The starting design is an 84-residue minibinder that lays its first strand alongside a strand of its target and rests its third helix against a neighbouring target helix. The target is a winged helix-turn-helix transcriptional regulator from Paracoccus. All structures here are computed, and every change in binding is a prediction rather than a measurement.

Target sequence: MPDATDRRILRQLLADPELPNAELAERAGVTPASLWRRLDRLREGGVIGGFEARIDWRKLGYEVQVSLRFTLDKTEPRAFDNFIAAARKVPEVTEIQTFLGSVDMRLSVIARDMAHWQQIYRESILTLPHVQDSDALMLVSTIKDVQELPL

Starting binder sequence: RRMRFYIGEYYFEMDKDGKFYFHDPDGNVQEIYSAEEMFDFLLKFLKKQGIEVSDEDIALLRRAAATGKMDLVVQAGMYVYNSN

Modelled complex:
Amino acid sequence: MPDATDRRILRQLLADPELPNAELAERAGVTPASLWRRLDRLREGGVIGGFEARIDWRKLGYEVQVSLRFTLDKTEPRAFDNFIAAARKVPEVTEIQTFLGSVDMRLSVIARDMAHWQQIYRESILTLPHVQDSDALMLVSTIKDVQELPL
Amino acid sequence: RRMRFYIGEYYFEMDKDGKFYFHDPDGNVQEIYSAEEMFDFLLKFLKKQGIEVSDEDIALLRRAAATGKMDLVVQAGMYVYNSN
């Protein structure tokens, strides 16, 4: 269970993930030995899931992003499993989410341009199994996408 | 399967039979019967939204309409709308 000191460590880590351990310890108000033990516990407990690169796909030439929301045919017992398996095969799908509500599944799709999106749409989206309804929205902008929230 | 393509507070619906309907935010519904009619509709719609539709945008919409597939024309319209 993360305590107040652990939360200070996590807050500093989120603000500047490249801090050397000595500086992280100083900012969190702990000794380096205490920091090491707490970080190890947080990793083993799964609170710290890891580190990964954040890639700006627009700067790599991916100018189109589409959010898709689906309702599946729930009379089919394997609808979710089959849909998810098919969606996982699509390289341009960057997120797959499930819901309990009026929407069952959400996908995020990136594409270089409209021609590329329409190819993905025809070949990989229209072929997804067990779909009853879908909504397509083009992403205009992401206003906030941060993890400095409330530890 | 039914699909809705959102442009702002409006959306185009392709129903299970492949028919297309335009829905405004007040609940008015208008059927669109062909890719050529969709092209004409989208040009009028975009201009009504205050969008200056460039020659490049018209060419994009025209190429989509040439496929004869209304869903592709709608998607081109979504792109033009969101690029402004």

Mutations are always in the binder. Residues numbered above 84 belong to the target, and lower numbers are the binder's unless stated otherwise.

The binder's Arg2, Arg4 and Tyr6 form backbone hydrogen bonds along target residues Gln132 to Ala136, while the two arginine side chains pair with Asp133 and Asp135. From the third helix, Asp71, Leu72 and Gln75 meet the surface formed by Trp117, Gln118 and Tyr121, and Met78 and Tyr79 lie against Met138. Each trial is compared with the working design, the best so far.

## Trial 1: position 1

Q: What does serine in place of Arg1, just before the first strand, do?

A: Computed binding goes up, and Ser1 is carried forward. Arginine hydrogen-bonds to the backbone of Leu126 and Leu128 and touches Val131. Serine gives up those bonds, keeps Val131 and adds Gln132. A short side chain may settle more easily at the end of the paired strands.

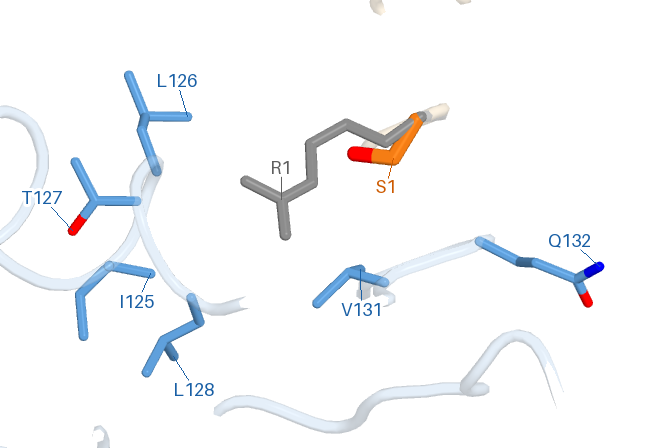
Serine in place of Arg1 near Leu126, Leu128, Val131 and Gln132, with the old side chain gray, the new one orange and target residues blue. Dashes in these pictures mark polar contacts in a single prediction; some don't hold up in repeat predictions, and the text doesn't count them.

## Trial 2: position 75

Q: How does phenylalanine in place of Gln75, in the third helix, fare?

A: It is far inferior by the score and is dropped. Glutamine hydrogen-bonds to Trp117 and Gln118 and lies against Tyr121. A phenyl ring cannot make those bonds and needs more room, but the variant has no reliable modelled pose, so the cause is uncertain.

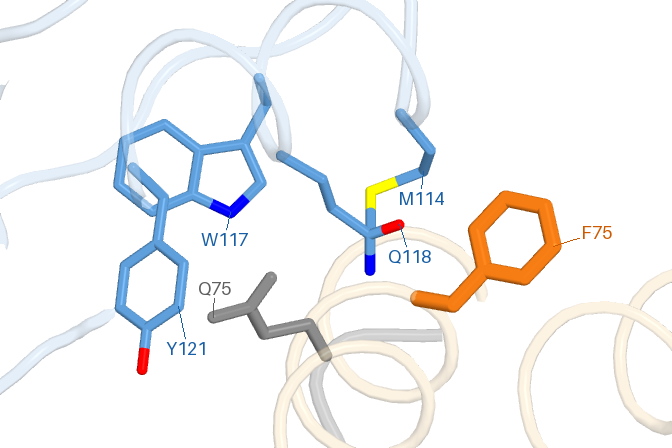
Phenylalanine in place of Gln75, overlaid on the earlier pose beside Trp117, Gln118 and Tyr121.

## Trial 3: positions 40, 72 and 75

Q: What about glutamate in place of Asp40, aspartate in place of Leu72 and phenylalanine in place of Gln75 together?

A: The combination is expected to enhance affinity, and all three enter the working design. Asp72 keeps leucine's contact with Gln118, leaves Tyr121 and forms a salt bridge with Arg122, as Asp71 now does too. Phe75 nestles against Trp117, Tyr121 and Ala136. Position 40, in the first helix, has no lasting target contact either way. Since phenylalanine alone fares badly, its context matters; perhaps the smaller, charged Asp72 lets the helix seat the ring.

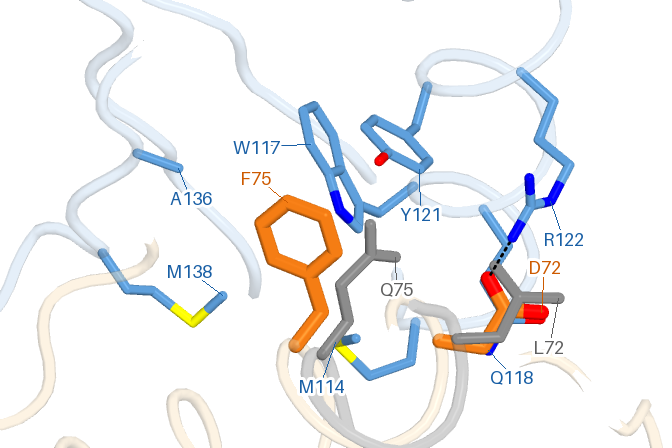
Phenylalanine in place of Gln75 and aspartate in place of Leu72, with Trp117, Gln118, Tyr121, Arg122 and Ala136.

## Trial 4: position 75

Q: What happens with methionine in place of Phe75?

A: It is predicted to be tolerated, with no clear gain, so Phe75 stays. Methionine still meets Trp117 and Tyr121 and trades Ala136 for Gln118, while Tyr79 and Asn82 lose their contacts with Met138. A flexible hydrophobic chain apparently serves about as well as a ring.

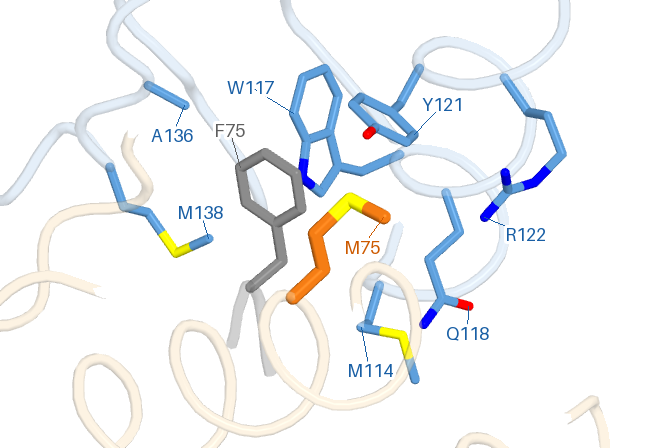
Methionine in place of Phe75, among Trp117, Gln118, Tyr121 and Ala136.

## Trial 5: positions 2 and 72

Q: What follows from proline in place of Arg2 and tryptophan in place of Asp72?

A: Computed binding falls sharply, with no dependable pose, and both are discarded. Proline lacks the backbone NH used in strand pairing and cannot replace arginine's salt bridge to Asp133. Tryptophan puts bulk where aspartate pairs with Arg122. Either could be responsible.

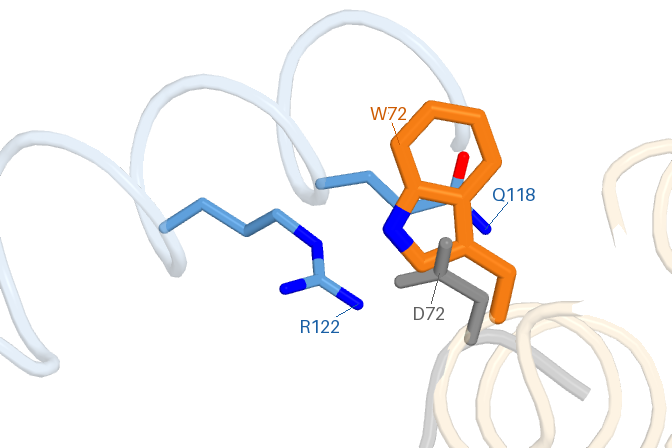
Tryptophan in place of Asp72, beside Gln118 and Arg122.

## Trial 6: positions 3, 4 and 79

Q: How do histidine in place of Met3, lysine in place of Arg4 and phenylalanine in place of Tyr79 perform?

A: They are predicted to be very damaging, and none is kept. His3 hydrogen-bonds to Ser134 and touches Leu126 but leaves Tyr121, which Asp71 also loses. Lys4 preserves the strand pairing but not the salt bridge to Asp135, despite its positive charge. Phe79 keeps tyrosine's neighbours. The lost contacts point toward the strand mutations, though this trial cannot separate the three.

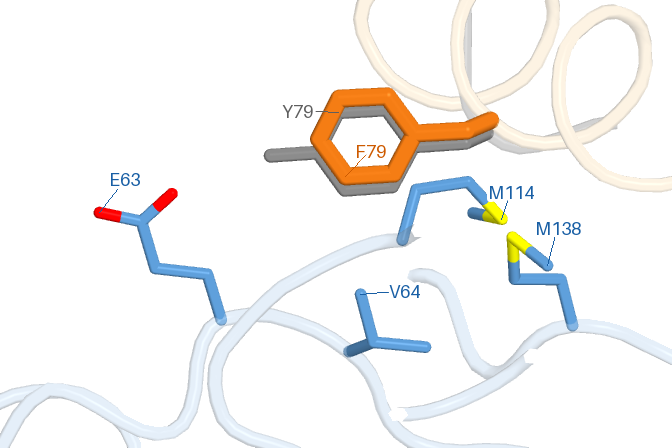
Phenylalanine in place of Tyr79, with the target's Glu63, Val64, Met114 and Met138.

## Trial 7: position 60

Q: What is the effect of glutamate in place of Leu60, in the second helix?

A: The score hardly moves, and Leu60 remains. Both side chains touch Met114, and the binder's Arg63 gains contact with Ala115 and a hydrogen bond to Gln118. Added contacts need not improve a design, and this position seems indifferent to a charge.

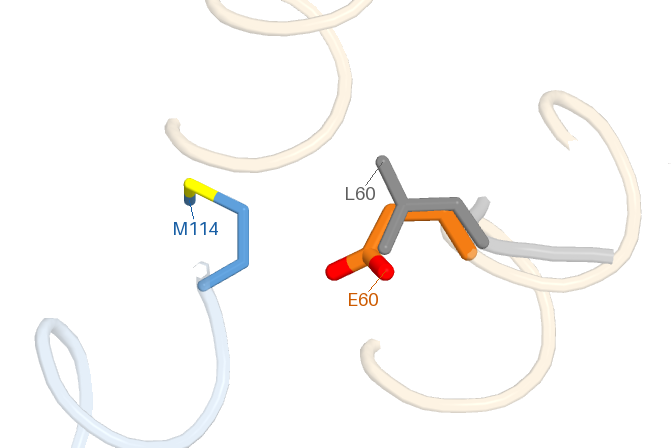
Glutamate in place of Leu60, next to Met114.

## Trial 8: positions 60 and 69

Q: And proline in place of Leu60, with phenylalanine in place of Lys69?

A: Predicted affinity is essentially unchanged, so neither is adopted. Proline loses the contact with Met114. Phenylalanine, in the loop before the third helix, keeps lysine's contact with Arg122 without bringing a like charge close to it. A loss and a gain may cancel, or both may be minor.

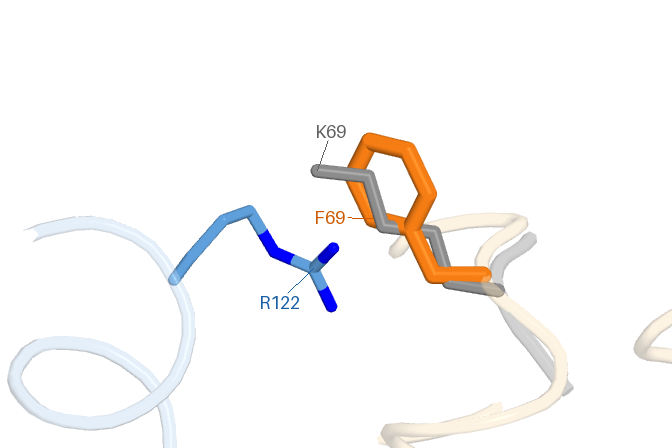
Phenylalanine in place of Lys69, next to Arg122.

## Trial 9: position 14

Q: What does leucine in place of Met14, in the second strand, bring?

A: It is expected to reduce affinity, and Met14 stays. Methionine only grazes Tyr121, and leucine makes no persistent target contact. So small a difference hardly explains the result; the branched side chain may fit less well within the binder itself.

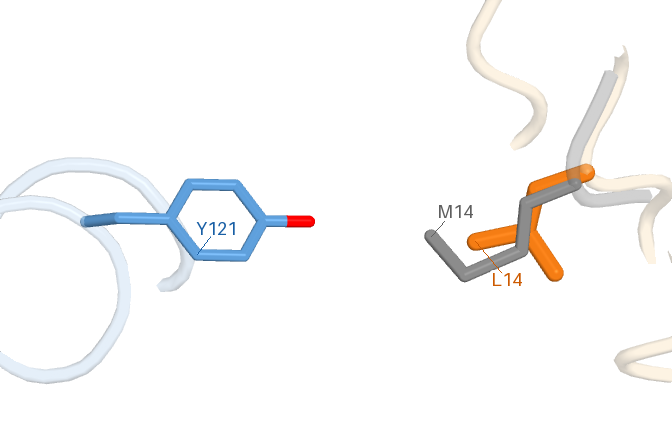
Leucine in place of Met14, near Tyr121.

## Trial 10: positions 4 and 71

Q: What comes of histidine in place of Arg4 and valine in place of Asp71?

A: Computed binding goes down steeply, and the pair is rejected. His4 maintains the backbone pairing but offers Asp135 a hydrogen bond instead of a salt bridge. Val71 still touches Tyr121, yet loses both the hydrogen bond to it and the salt bridge to Arg122. Weaker charge pairing on both strand and helix is a plausible cause, with each mutation's share unknown.

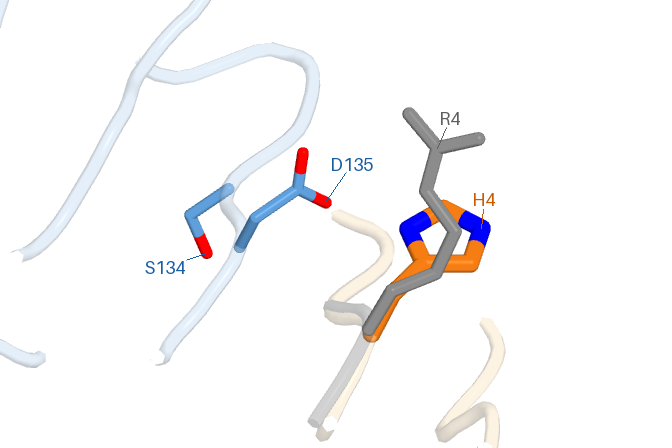
Histidine in place of Arg4, with Ser134 and Asp135.

## Trial 11: position 75

Q: What if the starting residue returns, with glutamine in place of Phe75?

A: The variant is inferior by the score, so Phe75 is retained. Glutamine touches Trp117 and Tyr121 but misses Ala136 and does not recover its original hydrogen bonds. With Glu40 and Asp72 present, this site seems to prefer a hydrophobic side chain, which also fits the methionine result.

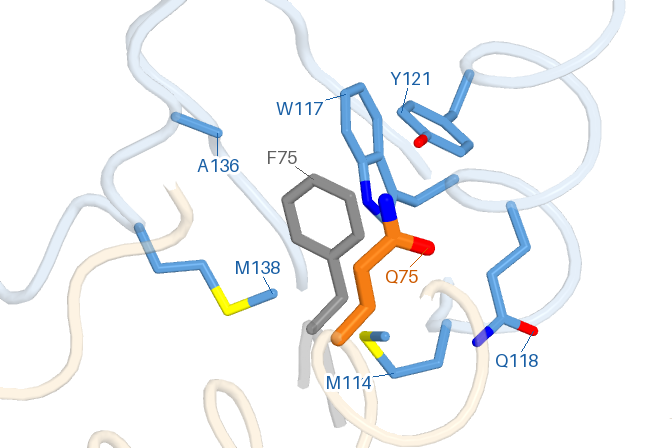
Glutamine in place of Phe75, with Trp117, Gln118, Tyr121 and Ala136.

## Trial 12: position 79

Q: What does phenylalanine in place of Tyr79 do by itself?

A: Computed binding holds level, and Tyr79 stays. Either ring lies against the target's Val64, Met114 and Met138, so the hydroxyl appears dispensable. This strengthens the inference that His3, Lys4 or both cause the drop in trial 6.

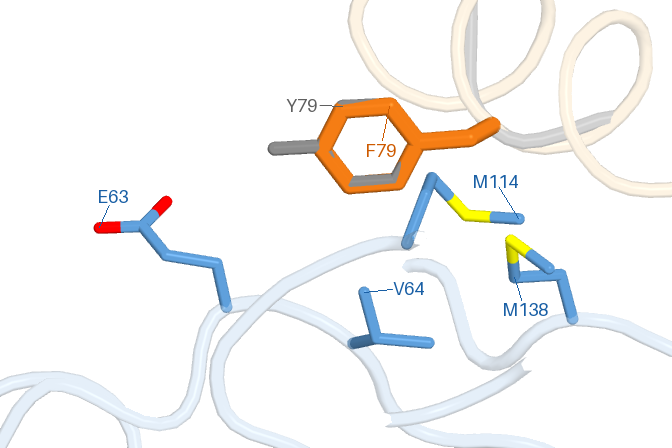
Phenylalanine in place of Tyr79, beside the target's Val64, Met114 and Met138.

## Trial 13: positions 6 and 69

Q: How does the binder respond to phenylalanine in place of Tyr6 and tryptophan in place of Lys69?

A: The pair is predicted to be advantageous, and both join the working design. Phe6 preserves tyrosine's backbone bonding to Ala136 and its contacts with Asp135 and Leu137. Trp69 rests against Arg122 without lysine's like charge, and the backbone of Asp72 gains a hydrogen bond to Gln118. Relieved repulsion may help, but trial 8 also removes the lysine without a net gain, so the credit remains open.

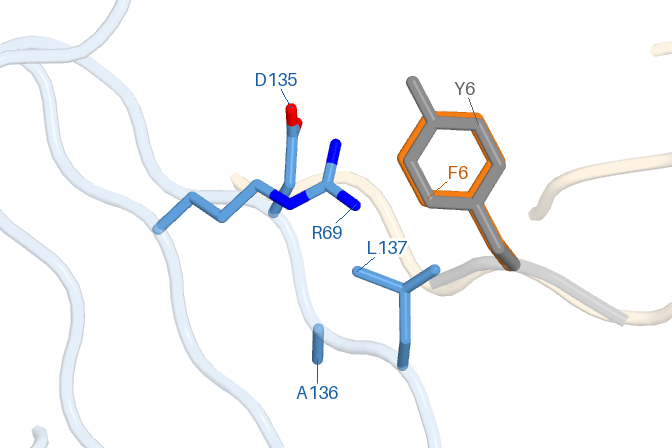
Phenylalanine in place of Tyr6, with the target's Arg69, Asp135, Ala136 and Leu137.

## Trial 14: positions 6 and 75

Q: What results from aspartate in place of Phe6 and arginine in place of Phe75?

A: A large loss of affinity is expected, no credible pose emerges, and both phenylalanines stay. Aspartate would put negative charge near Asp135 and remove the ring against Leu137. Arginine would bring positive charge among Trp117, Tyr121 and Ala136, not far from Arg122. Either mismatch might suffice.

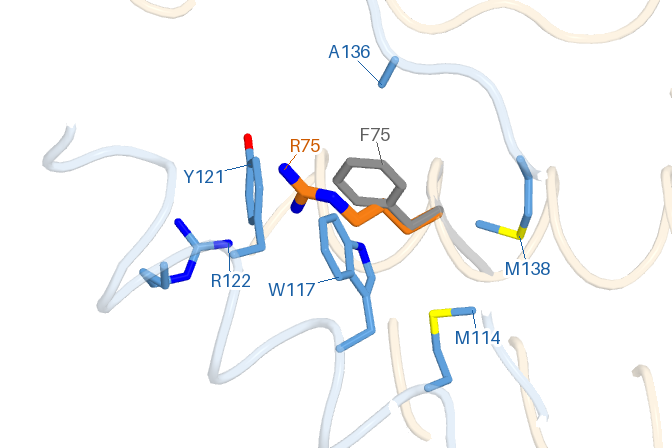
Arginine in place of Phe75, overlaid on the earlier pose with Trp117, Tyr121, Arg122 and Ala136.

## Trial 15: position 69

Q: How does glutamate in place of Trp69 compare?

A: The two are about equal by the score, and Trp69 is kept. Glutamate maintains contact with Arg122 and adds a salt bridge, while the Asp72 backbone loses its bond to Gln118. An aromatic ring and an acid both seem suitable beside this arginine.

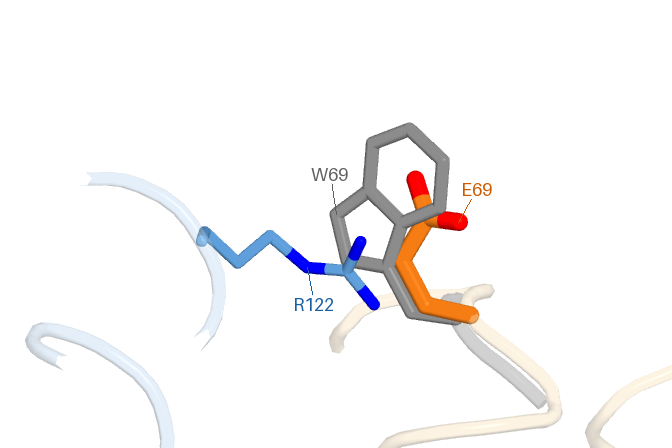
Glutamate in place of Trp69, beside Arg122.

## Trial 16: positions 64, 72 and 75

Q: What about proline in place of Ala64, serine in place of Asp72 and asparagine in place of Phe75?

A: The set is predicted to be severely damaging and is dropped, with its placement on the target unresolved. Ala64 only brushes Gln118, but proline could distort the second helix. Serine cannot form the salt bridge to Arg122, and asparagine is small and polar where a ring meets Trp117 and Tyr121. These effects cannot be told apart.

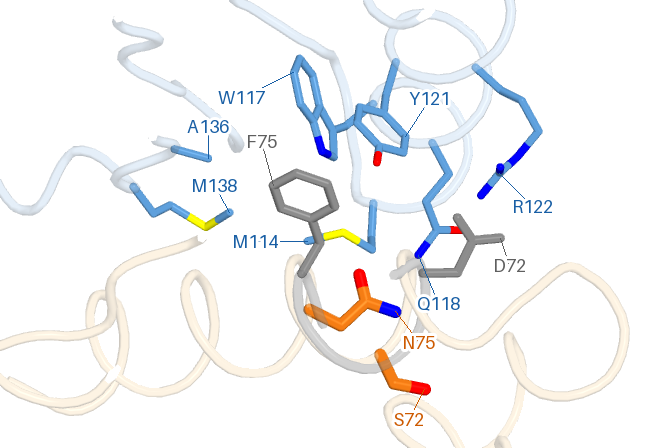
Asparagine in place of Phe75 and serine in place of Asp72, overlaid on the earlier pose with Trp117, Gln118, Tyr121 and Arg122.

## Trial 17: positions 72 and 75

Q: What happens when two starting residues return, leucine in place of Asp72 and glutamine in place of Phe75?

A: Computed binding drops a long way, no trustworthy pose is found, and the working design stands. The mutations remove Asp72's pairing with Arg122 and the ring against Trp117 and Tyr121. Yet the starting design docks with these same residues, so the old contacts do not fully explain the result; the other accumulated mutations may matter.

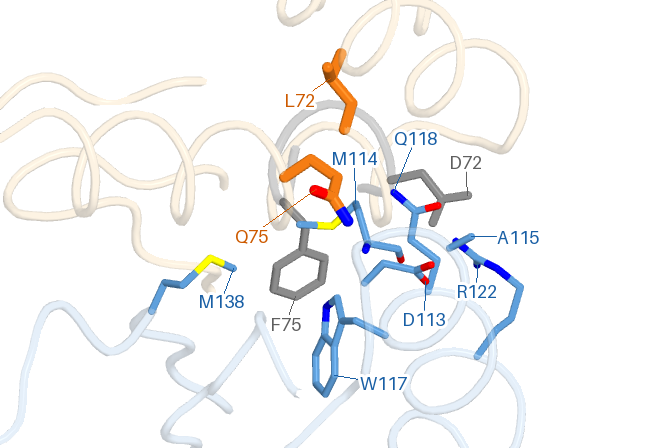
Glutamine in place of Phe75 and leucine in place of Asp72, overlaid on the earlier pose with Trp117, Gln118 and Arg122.

## Trial 18: positions 3 and 82

Q: What do leucine in place of Met3 and aspartate in place of Asn82 do?

A: They are expected to reduce affinity and are not carried forward. Leu3 keeps Tyr121 and Ser134 and adds Asp135. Asp82, in the third helix, touches Met138 and Val140 but loses asparagine's hydrogen bond to the Met138 backbone, possibly because a carboxylate cannot donate one. Tyr79 also loses Met138. That bond disappears at no net cost in trial 4, so it may not be the whole explanation.

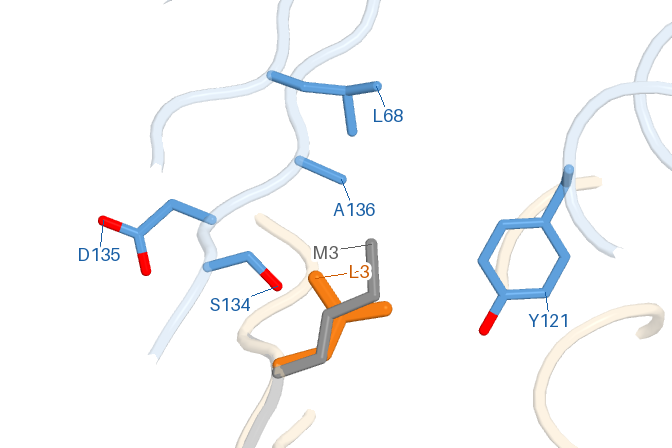
Leucine in place of Met3, with Tyr121, Ser134 and Asp135.

## Trial 19: positions 64, 76 and 82

Q: How do aspartate in place of Ala64, glutamate in place of Ala76 and glutamine in place of Asn82 fare?

A: The variant is greatly inferior by the score, lacks a convincing pose and is set aside. Ala64 and Ala76 lightly touch Gln118 and Met114 respectively, and larger, charged side chains may not fit there. Glutamine's extra length could also misplace the amide that bonds to Met138. No single cause is isolated.

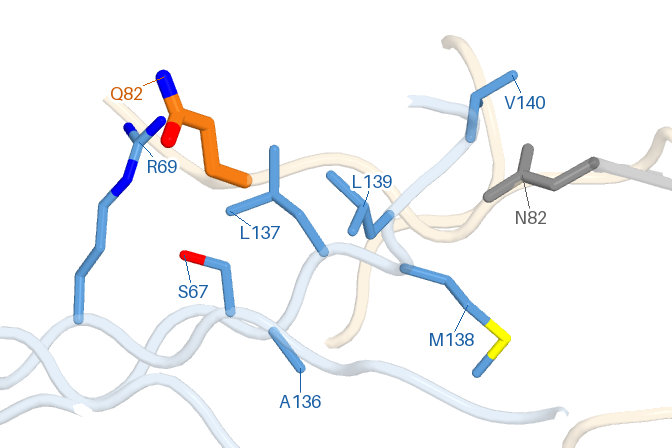
Glutamine in place of Asn82, overlaid on the earlier pose with Leu137, Met138, Leu139 and Val140.

## The resulting design

The best design is the one from trial 13, carrying Ser1, Phe6, Glu40, Trp69, Asp72 and Phe75. It is far superior to the start by the score, and its interface is modelled with confidence.

Final binder sequence: SRMRFFIGEYYFEMDKDGKFYFHDPDGNVQEIYSAEEMFEFLLKFLKKQGIEVSDEDIALLRRAAATGWMDDVVFAGMYVYNSN

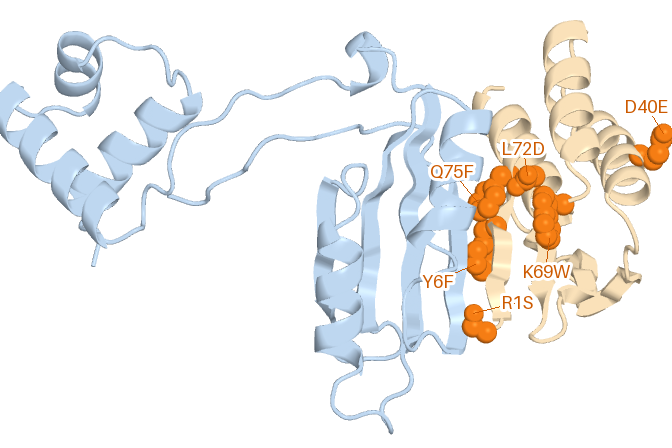
The final complex, with the target pale blue, the binder pale orange and side chains that differ from the start as orange spheres.

## What the target wants

The predictions favor a binder strand paired with Gln132 to Ala136, with arginines at 2 and 4 facing Asp133 and Asp135, methionine at 3 against Tyr121, and an aromatic ring at 6 against Leu137. Serine is preferred to arginine at 1, and methionine to leucine at 14.

On the third helix, they favor aspartates at 71 and 72 facing Arg122 and, in that setting, phenylalanine or methionine at 75 against Trp117 and Tyr121. Met78, either aromatic residue tried at 79, and Asn82 cover the region around Met138. Position 69 accepts tryptophan or glutamate, and position 60 is permissive.

The predictions argue against proline in the paired strand, loss of the salt bridges, polar or charged residues at 75 beside Asp72, and replacement of the alanines at 64 and 76. Most of these warnings come from combined mutations, so they are less certain for any one position. Even the favored Phe75 depends on its setting, and is predicted to help only when Asp72 and Glu40 accompany it.